# A minibinder against an alphaproteobacterial Peptidase S1

The starting design was a 64-residue minibinder directed at Peptidase S1 from Alphaproteobacteria, possibly a single domain of that protein.

Target sequence: MACPDYRLYGTEYSFSGQQAYQAIGFPVAAGGSSRLSSCGIRFLSDTGDGYVTQAPDFTFTINKLSGYQLEFRVESECDAVLVINTGDANWYYDDDDAGNIDPQIRLTRPSEGIYDVWIGTYDGKTCSARLIVETF

Starting design: QFTFPGAEDNEEFRRELRELVDEYRTGGMSRIEFQKLFKALAYAHYGPPPNFDLDDIIEAVEAA

Structure prediction before any mutation:
């Protein structure tokens, strides 16, 4: 069984903190067959579950982040999950808790560099989603 | 101090990381290249790696 693997590349995009100030949207199919809880990943915010692909959906290179907060969020009609691995190899996760329908991760001191992002589903079904990347 | 799990007992990881840090500090690679190599090195030793503070790791390696 495969696990999320940041050595693989997702669709590559490069932009600055200033460019993301107007929010950038990326259509994506949320899903995958790799179960997060089977992979031994320790997320900074939570122990999380859900299904993602092995390769990231996106591999971002983001520069000029000094003075910005950086937010990733997912808009979808399903129980989506959001997973990020940063250039410092740190893992972040958010899902759609009871009462909330959209995952969101905000980094208050984002490092410049690589952001590998997976958009999955809690139940393993596939659904249409939109990833929003925005600085503040 | 070098405080992420298993690092103090992993002499090969520390040696490889010091070499990588030395090349980065001498201008031999960009930050993006360093991140790619660091993430690959961490994955090779730990799989999904423990969380790090990369700046602390660099300082600890250089202080040794």
């Amino acid at each position: 069984m495969a696990c999320p693997d940041y050595r693989l590349y997702g669709t590559e995009y490069s932009f600055s903190g200033q460019q993301a100030y107007q929010a950038i949207g990326f259509p994506v199919a949320a899903g995958g067959s790799s179960r997060l809880s089977s992979c031994g990943i320790r997320f900074l915010s939570d122990t999380g579950d859900g299904y993602v692909t092995q390769a990231p959906d996106f591999t971002f290179t983001i520069n000029k982040l000094s003075g910005y907060q950086l937010e990733f969020r997912v808009e979808s009609e399903c129980d989506a999950v959001l997973v990020i691995n940063t250039g410092d190899a740190n893992w972040y996760y958010d899902d759609d808790d009871a009462g909330n329908i959209d995952p969101q991760i905000r980094l208050t001191r984002p490092s410049e560099g690589i952001y590998d992002v997976w958009i999955g589903t809690y139940d393993g079904k596939t659904c249409s989603a939109r990833l929003i990347v925005e600085t503040f | 101090q070098f405080t992420f799990p298993g690092a103090e007992d992993n002499e090969e990881f520390r040696r490889e990381l010091r070499e990588l840090v030395d090349e980065y500090r001498t201008g031999g690679m960009s930050r993006i290249e360093f991140q790619k190599l660091f993430k690959a090195l961490a994955y090779a030793h730990y799989g999904p790696p423990p969380n790090f503070d990369l700046d602390d790791i660099i300082e600890a390696v250089e202080a040794a």

Every structure and binding outcome described here was predicted by computation, and none was measured.

The binder sat mainly on its second helix. Its Arg31, Ile32, Gln35 and Lys36 lay along a target surface that included Tyr9, Thr61 and Glu112 through Ile114. Binder Lys39 reached between target Tyr6 and the Asn85 to Ala89 segment to form a salt bridge with Asp116, flanked by binder Phe38 and Tyr43. The following loop met target Ile41, Arg42, Leu44, Asn90 and Trp91, and Leu54 of helix 3 rested against target Asp88.

All substitutions were in the binder. Each mutant was compared with the parent sequence, meaning the best design up to that point.

## Helix 2 and its neighbours

The first mutant was F38A+Y43R+P50F+N51H. Phe38 had touched target Asp88, Tyr43 had covered Asp5 through Arg7, Pro50 had grazed Ala89, and Asn51 had hydrogen-bonded to the Arg42 and Trp91 backbones. Predicted affinity fell steeply, and no reliable binding mode emerged. Removing two aromatic contacts while placing an arginine near target Arg7 may have contributed.

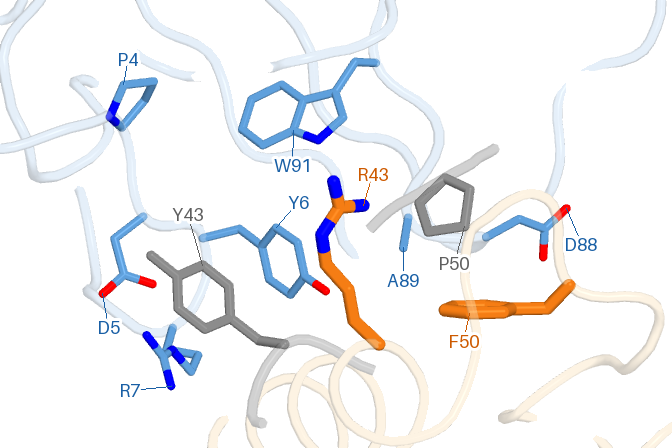
Y43R and P50F near target Tyr6, Arg7 and Ala89, with old side chains gray, new ones orange and target residues blue. Dashes in these pictures mark polar contacts in a single prediction; some don't hold up in repeat predictions, and the text doesn't count them.

D9E+K39R changed a loop aspartate with no lasting target contact and the lysine paired with target Asp116. Predicted affinity fell. Arg39 kept the salt bridge and the hydrogen bond to Asn85, and added a bond to the Tyr6 backbone, but lost touch with Thr86. Binder Arg31 gained a salt bridge with target Asp88, while Asn51 slipped off Asn90. These mixed changes gave no clear cause.

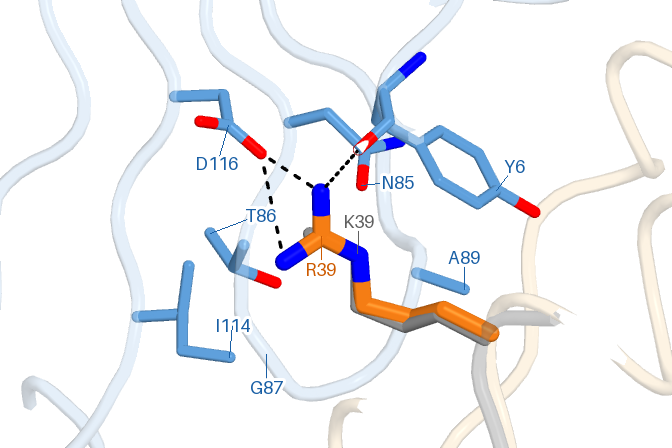
K39R among target Tyr6, Asn85, Thr86 and Asp116.

I32L+K39R paired the same arginine with a change to the isoleucine lying against target Thr61, Gly113 and Ile114. The result was a fall in predicted affinity, with the binder's placement uncertain. Leucine branches farther from the backbone than isoleucine and might have fitted this patch less well, though its effect was not isolated.

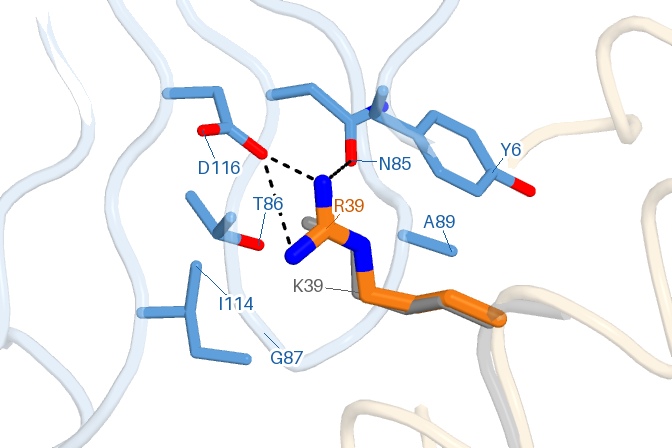
K39R beside target Tyr6, Asn85 and Asp116.

In Q35H+Y43E, the outgoing glutamine had hydrogen-bonded to the backbones of target Glu112 and Ile114, and the tyrosine had lain over Asp5, Tyr6 and Arg7. Predicted affinity dropped sharply. There was no dependable complex to inspect, but a rigid histidine may not reproduce an amide's bonding geometry, and glutamate would trade a broad ring for a negative charge near Asp5.

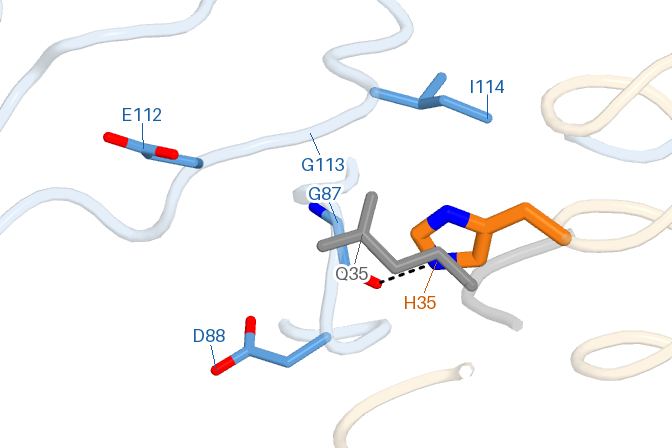
Q35H near target Gly87, Glu112 and Ile114.

K36L+P49L replaced a lysine that had touched target Ile114 and hydrogen-bonded to Tyr9, along with a loop proline resting on Tyr6. A large fall in predicted affinity followed, and the docking became unreliable. Leucine could not make the lysine's hydrogen bond, and at position 49 it may have crowded the loop.

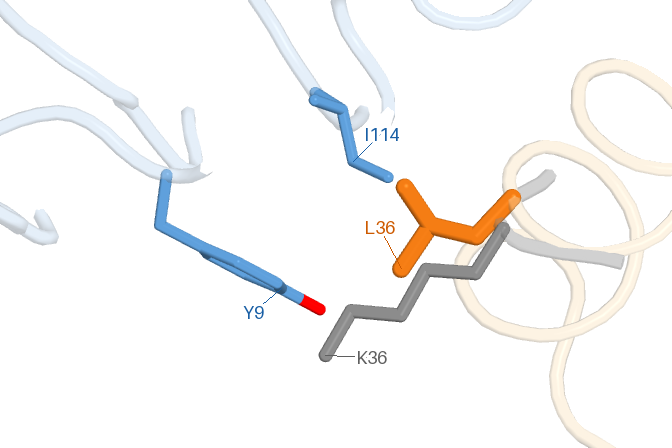
K36L beside target Tyr9 and Ile114, with the mutant laid onto the earlier design's pose.

F38M+K39E altered the ring against target Asp88 and the lysine bridging to Asp116. Predicted affinity fell a long way, leaving no trustworthy binding mode. Charge reversal was the likeliest reason, since a glutamate would face the target's aspartate and be repelled.

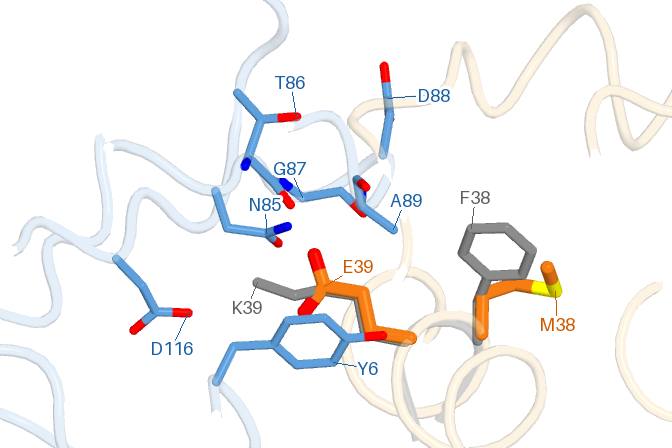
K39E and F38M near target Tyr6, Asp88 and Asp116, with the mutant laid onto the earlier design's pose.

K39S+A40L+Y43F+N51G changed that lysine again, an alanine skimming target Tyr6, the tyrosine over Asp5 through Arg7, and the asparagine bonded to Arg42 and Trp91. The mutant suffered a heavy fall in predicted affinity and could not be placed with confidence. Serine is too short to reach Asp116 and glycine has no side chain to bond with, so several anchors probably went together.

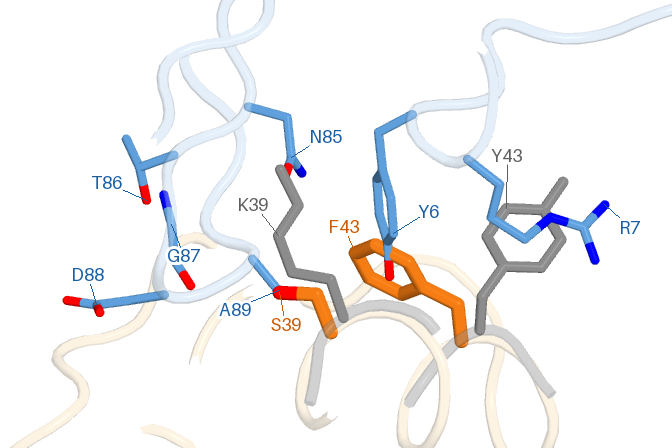
K39S and Y43F near target Tyr6, Arg7 and Asn85, with the mutant laid onto the earlier design's pose.

## The loop between helices 2 and 3

N51S+F52I addressed adjacent loop residues. Asn51 had bonded to the target backbone at Arg42 and Trp91, and the backbone of Phe52 to Asn90. Predicted affinity declined. Ile52 preserved the Asn90 bond and touched Asp88, but Ser51 kept only a contact with Leu44, apparently too short to span the gap. Binder Asp53 also came near the like-charged target Asp88, and binder Arg31 lost its bond to Glu112.

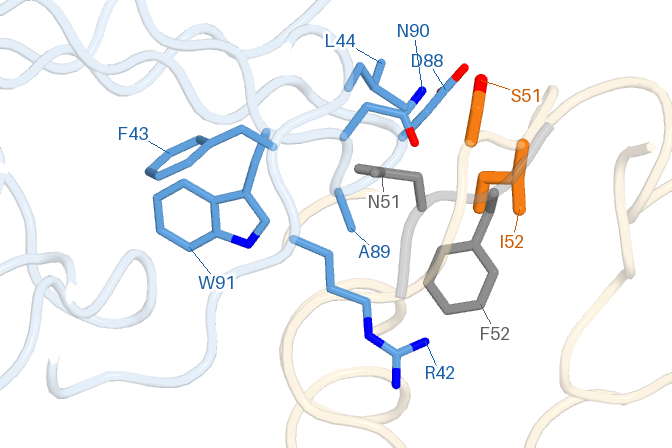
N51S and F52I beside target Arg42, Leu44, Asn90 and Trp91.

R18K+P49G combined a helix 1 position that had no steady target contact with the proline against target Tyr6. Predicted affinity rose strongly, and this mutant became the parent sequence. Lys18 stayed clear of the target, while Gly49 made a backbone-to-backbone hydrogen bond with Arg42. Glycine has the amide hydrogen that proline lacks and can adopt more conformations, which plausibly let the loop settle against the target. R18K was never tested separately.

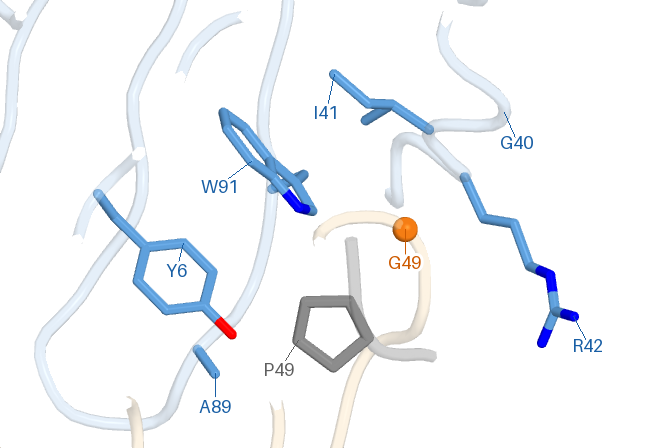
P49G near target Tyr6, Ile41 and Arg42.

## Helix 2 and the start of helix 3

Q35M+L54A exchanged the glutamine bonded to target Glu112 and Ile114 and the leucine against Asp88. Predicted affinity fell markedly. Met35 touched Ile114 without hydrogen bonding, and Ala54 made no lasting contact. Binder Arg31 lost its Glu112 bond, and Ile32 left Thr61 and Gly113, suggesting that the glutamine's amide had helped hold this end of the helix down.

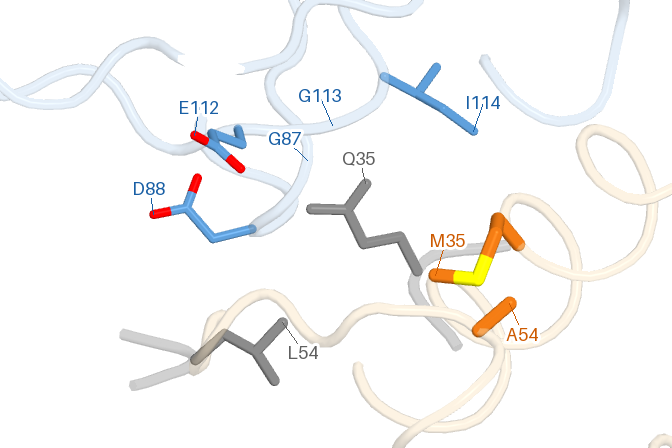
Q35M and L54A near target Asp88, Glu112 and Ile114.

K36R+K39R replaced both interface lysines. In the current parent sequence, Lys36 touched target Tyr9 and Ile114 without a hydrogen bond, and Lys39 bonded to Asn85, Thr86 and Asp116. Predicted affinity rose, and both arginines were carried forward. Arg36 hydrogen-bonded to Tyr9, while Arg39 kept the lysine's bonds and added one to the Tyr6 backbone. Arginine's longer reach and extra donors may have helped. However, K39R had earlier appeared in mutants whose predicted affinity fell, so the gain may have depended on Arg36 or on the altered loop.

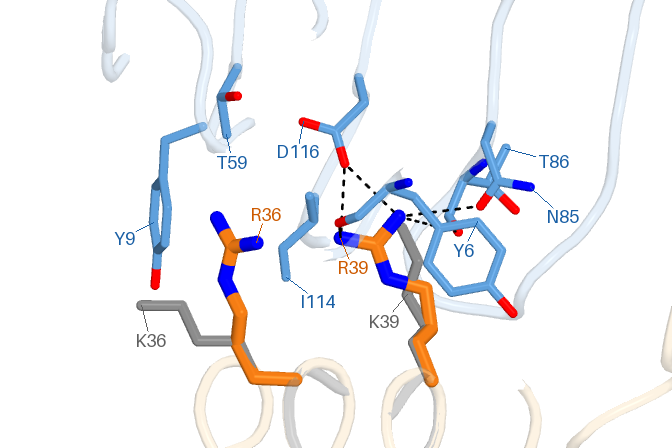
K39R and K36R among target Tyr6, Tyr9, Asn85 and Asp116.

N51Q+L54K lengthened the asparagine bonded to target Arg42 and Trp91 and put a charge in place of the leucine against Asp88. Here predicted affinity fell. Gln51 kept the Arg42 bond but exchanged the Trp91 bond for one to Asn90. Lys54 and binder Asp55 both picked up target Arg109. These new contacts evidently did not compensate, perhaps because asparagine's length suited the backbone site more exactly.

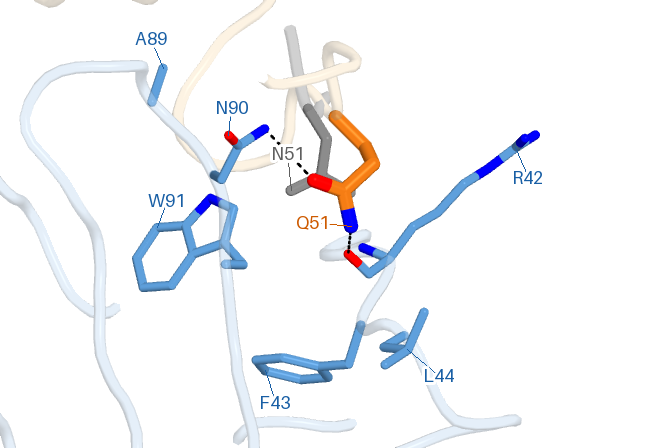
N51Q beside target Arg42, Asn90 and Trp91.

## The rim of the interface and helix 1

T3D+A7F+T26A+A44N changed residues in the N-terminal loop, helix 1 and helix 2, none of which had a steady target contact. Predicted affinity went up, giving a new parent sequence. Asp3 formed a salt bridge with target Arg42 and also bonded to it through its own backbone. Asn44 hydrogen-bonded to target Arg7, and binder Arg39 gained a bond to the Asn85 backbone. Phe7 and Ala26 stayed off the target. Engaging the target's flanking arginines was the likely benefit, although no single substitution could be credited.

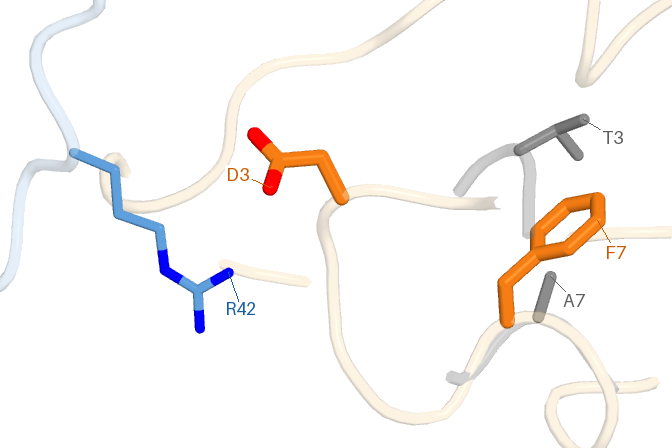
T3D and A7F with target Arg42, the old binder laid onto the new pose.

L17M+Y46L altered residues in helices 1 and 2 that had no persistent contact with the target. There was a fall in predicted affinity. Neither new side chain engaged the target. Binder Arg39 lost its Asn85 backbone bond, while Arg31 gained target Asp88 and Phe38 gained Ala89. The contacts did not explain the result.

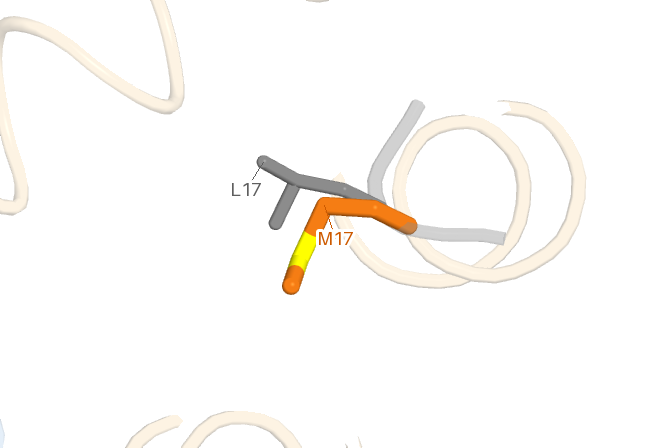
L17M, with no target residue close enough to be drawn.

L17M+H45N repeated the methionine alongside a change to a helix 2 histidine, also free of steady target contact. Predicted affinity was essentially unchanged, and the parent sequence was kept. Both new residues stayed off the target, and Arg39 again lost the Asn85 backbone bond. The comparison suggested that Y46L had caused the preceding fall, perhaps through the binder's own packing.

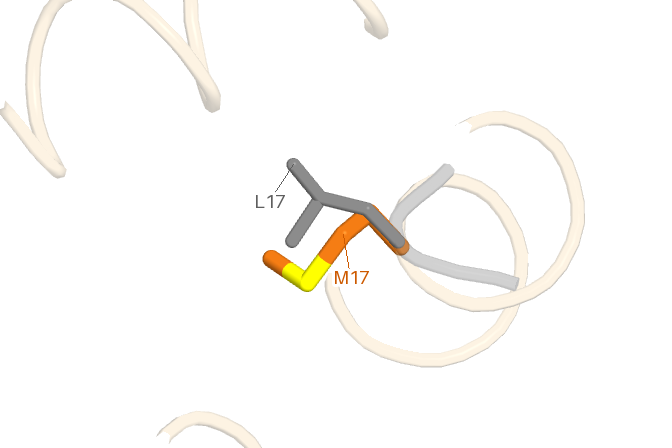
L17M, again with no target residue near enough to draw.

E12D+A40R shortened a helix 1 glutamate lying away from the interface and enlarged an alanine that brushed target Arg7. Predicted affinity held about level, so neither substitution was retained. Arg40 lay against Arg7, and binder Arg39 bonded to the Tyr6 backbone. Any benefit from the added contact may have been offset by bringing two positive charges together.

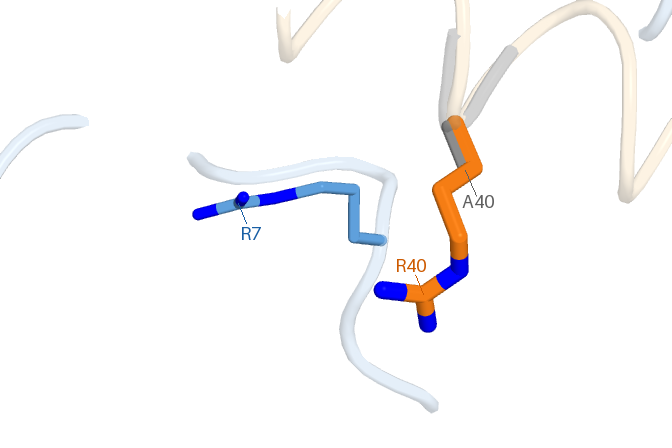
A40R beside target Arg7.

## The interface face of helix 2

R39V+N44T replaced the arginine bonded to target Asn85, Thr86 and Asp116 and the asparagine bonded to Arg7. Predicted affinity plunged. Val39 touched only Tyr6, and Thr44 scarcely reached Arg7. Binder Arg31 and Gln35 lost their bonds to target Glu112, and Phe38 left Asp88. Losing the long, charged side chain at position 39 probably loosened the whole helix.

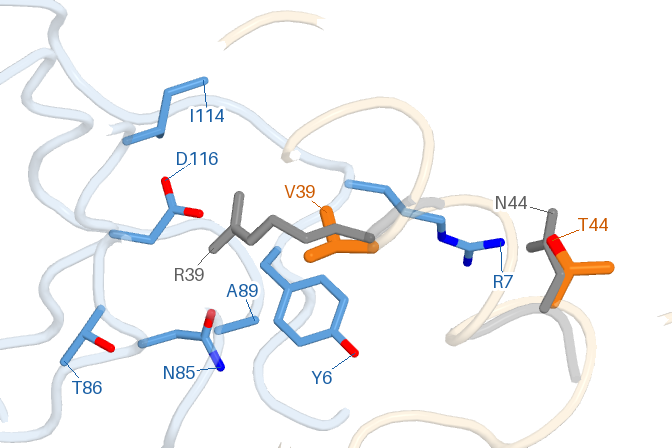
R39V and N44T near target Tyr6, Arg7, Asn85 and Asp116.

Q35H+F38E changed the glutamine bonded to target Glu112 and Ile114 and the phenylalanine against Asp88. Predicted affinity fell severely, and no credible docking remained. Histidine may again have been a poor substitute for the amide, while glutamate would have set a negative charge beside Asp88.

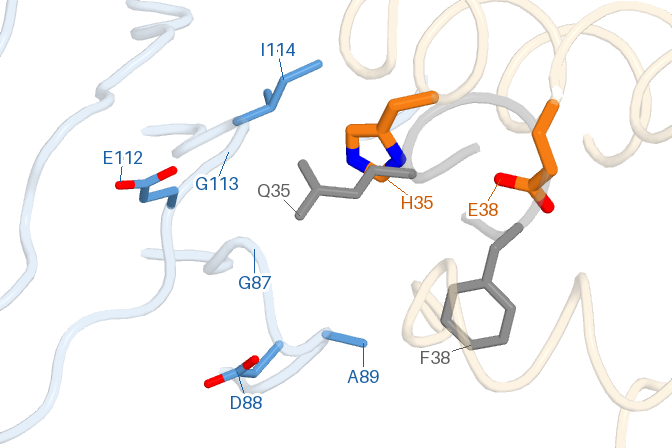
Q35H and F38E near target Asp88, Glu112 and Ile114.

## What the target wants from a binder

The best design carried T3D+A7F+R18K+T26A+K36R+K39R+A44N+P49G. Its modelled interface was confident, and its predicted affinity was far above that of the starting design.

Final sequence: QFDFPGFEDNEEFRRELKELVDEYRAGGMSRIEFQRLFRALAYNHYGPGPNFDLDDIIEAVEAA

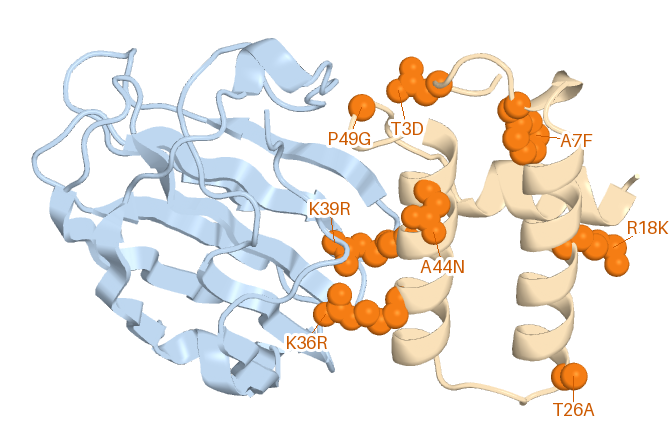
The whole final complex, with the target pale blue, the binder pale orange and the side chains that differ from the start as orange spheres.

The predictions favored an interface built on helix 2, with a long, positive side chain at binder position 39 reaching target Asp116 and bonding to Asn85 and Thr86. Lysine and arginine both made the salt bridge, and the best design paired Arg39 with Arg36 against target Tyr9. Position 35 favored glutamine, whose amide met the backbones of Glu112 and Ile114. Binder Ile32, Phe38, Tyr43 and Leu54 supplied the surrounding packing, and no mutant that changed them improved.

In the binder's loop, the predictions favored glycine at 49 and asparagine at 51, both bonding to the target's backbone. At the rim, they favored aspartate at 3 opposite target Arg42 and asparagine at 44 opposite target Arg7.

Because substitutions came in groups, these preferences remained inferences. The predictions argued against short or acidic side chains at binder position 39, histidine or methionine at 35, shortening or lengthening Asn51, and placing negative charge beside target Asp88.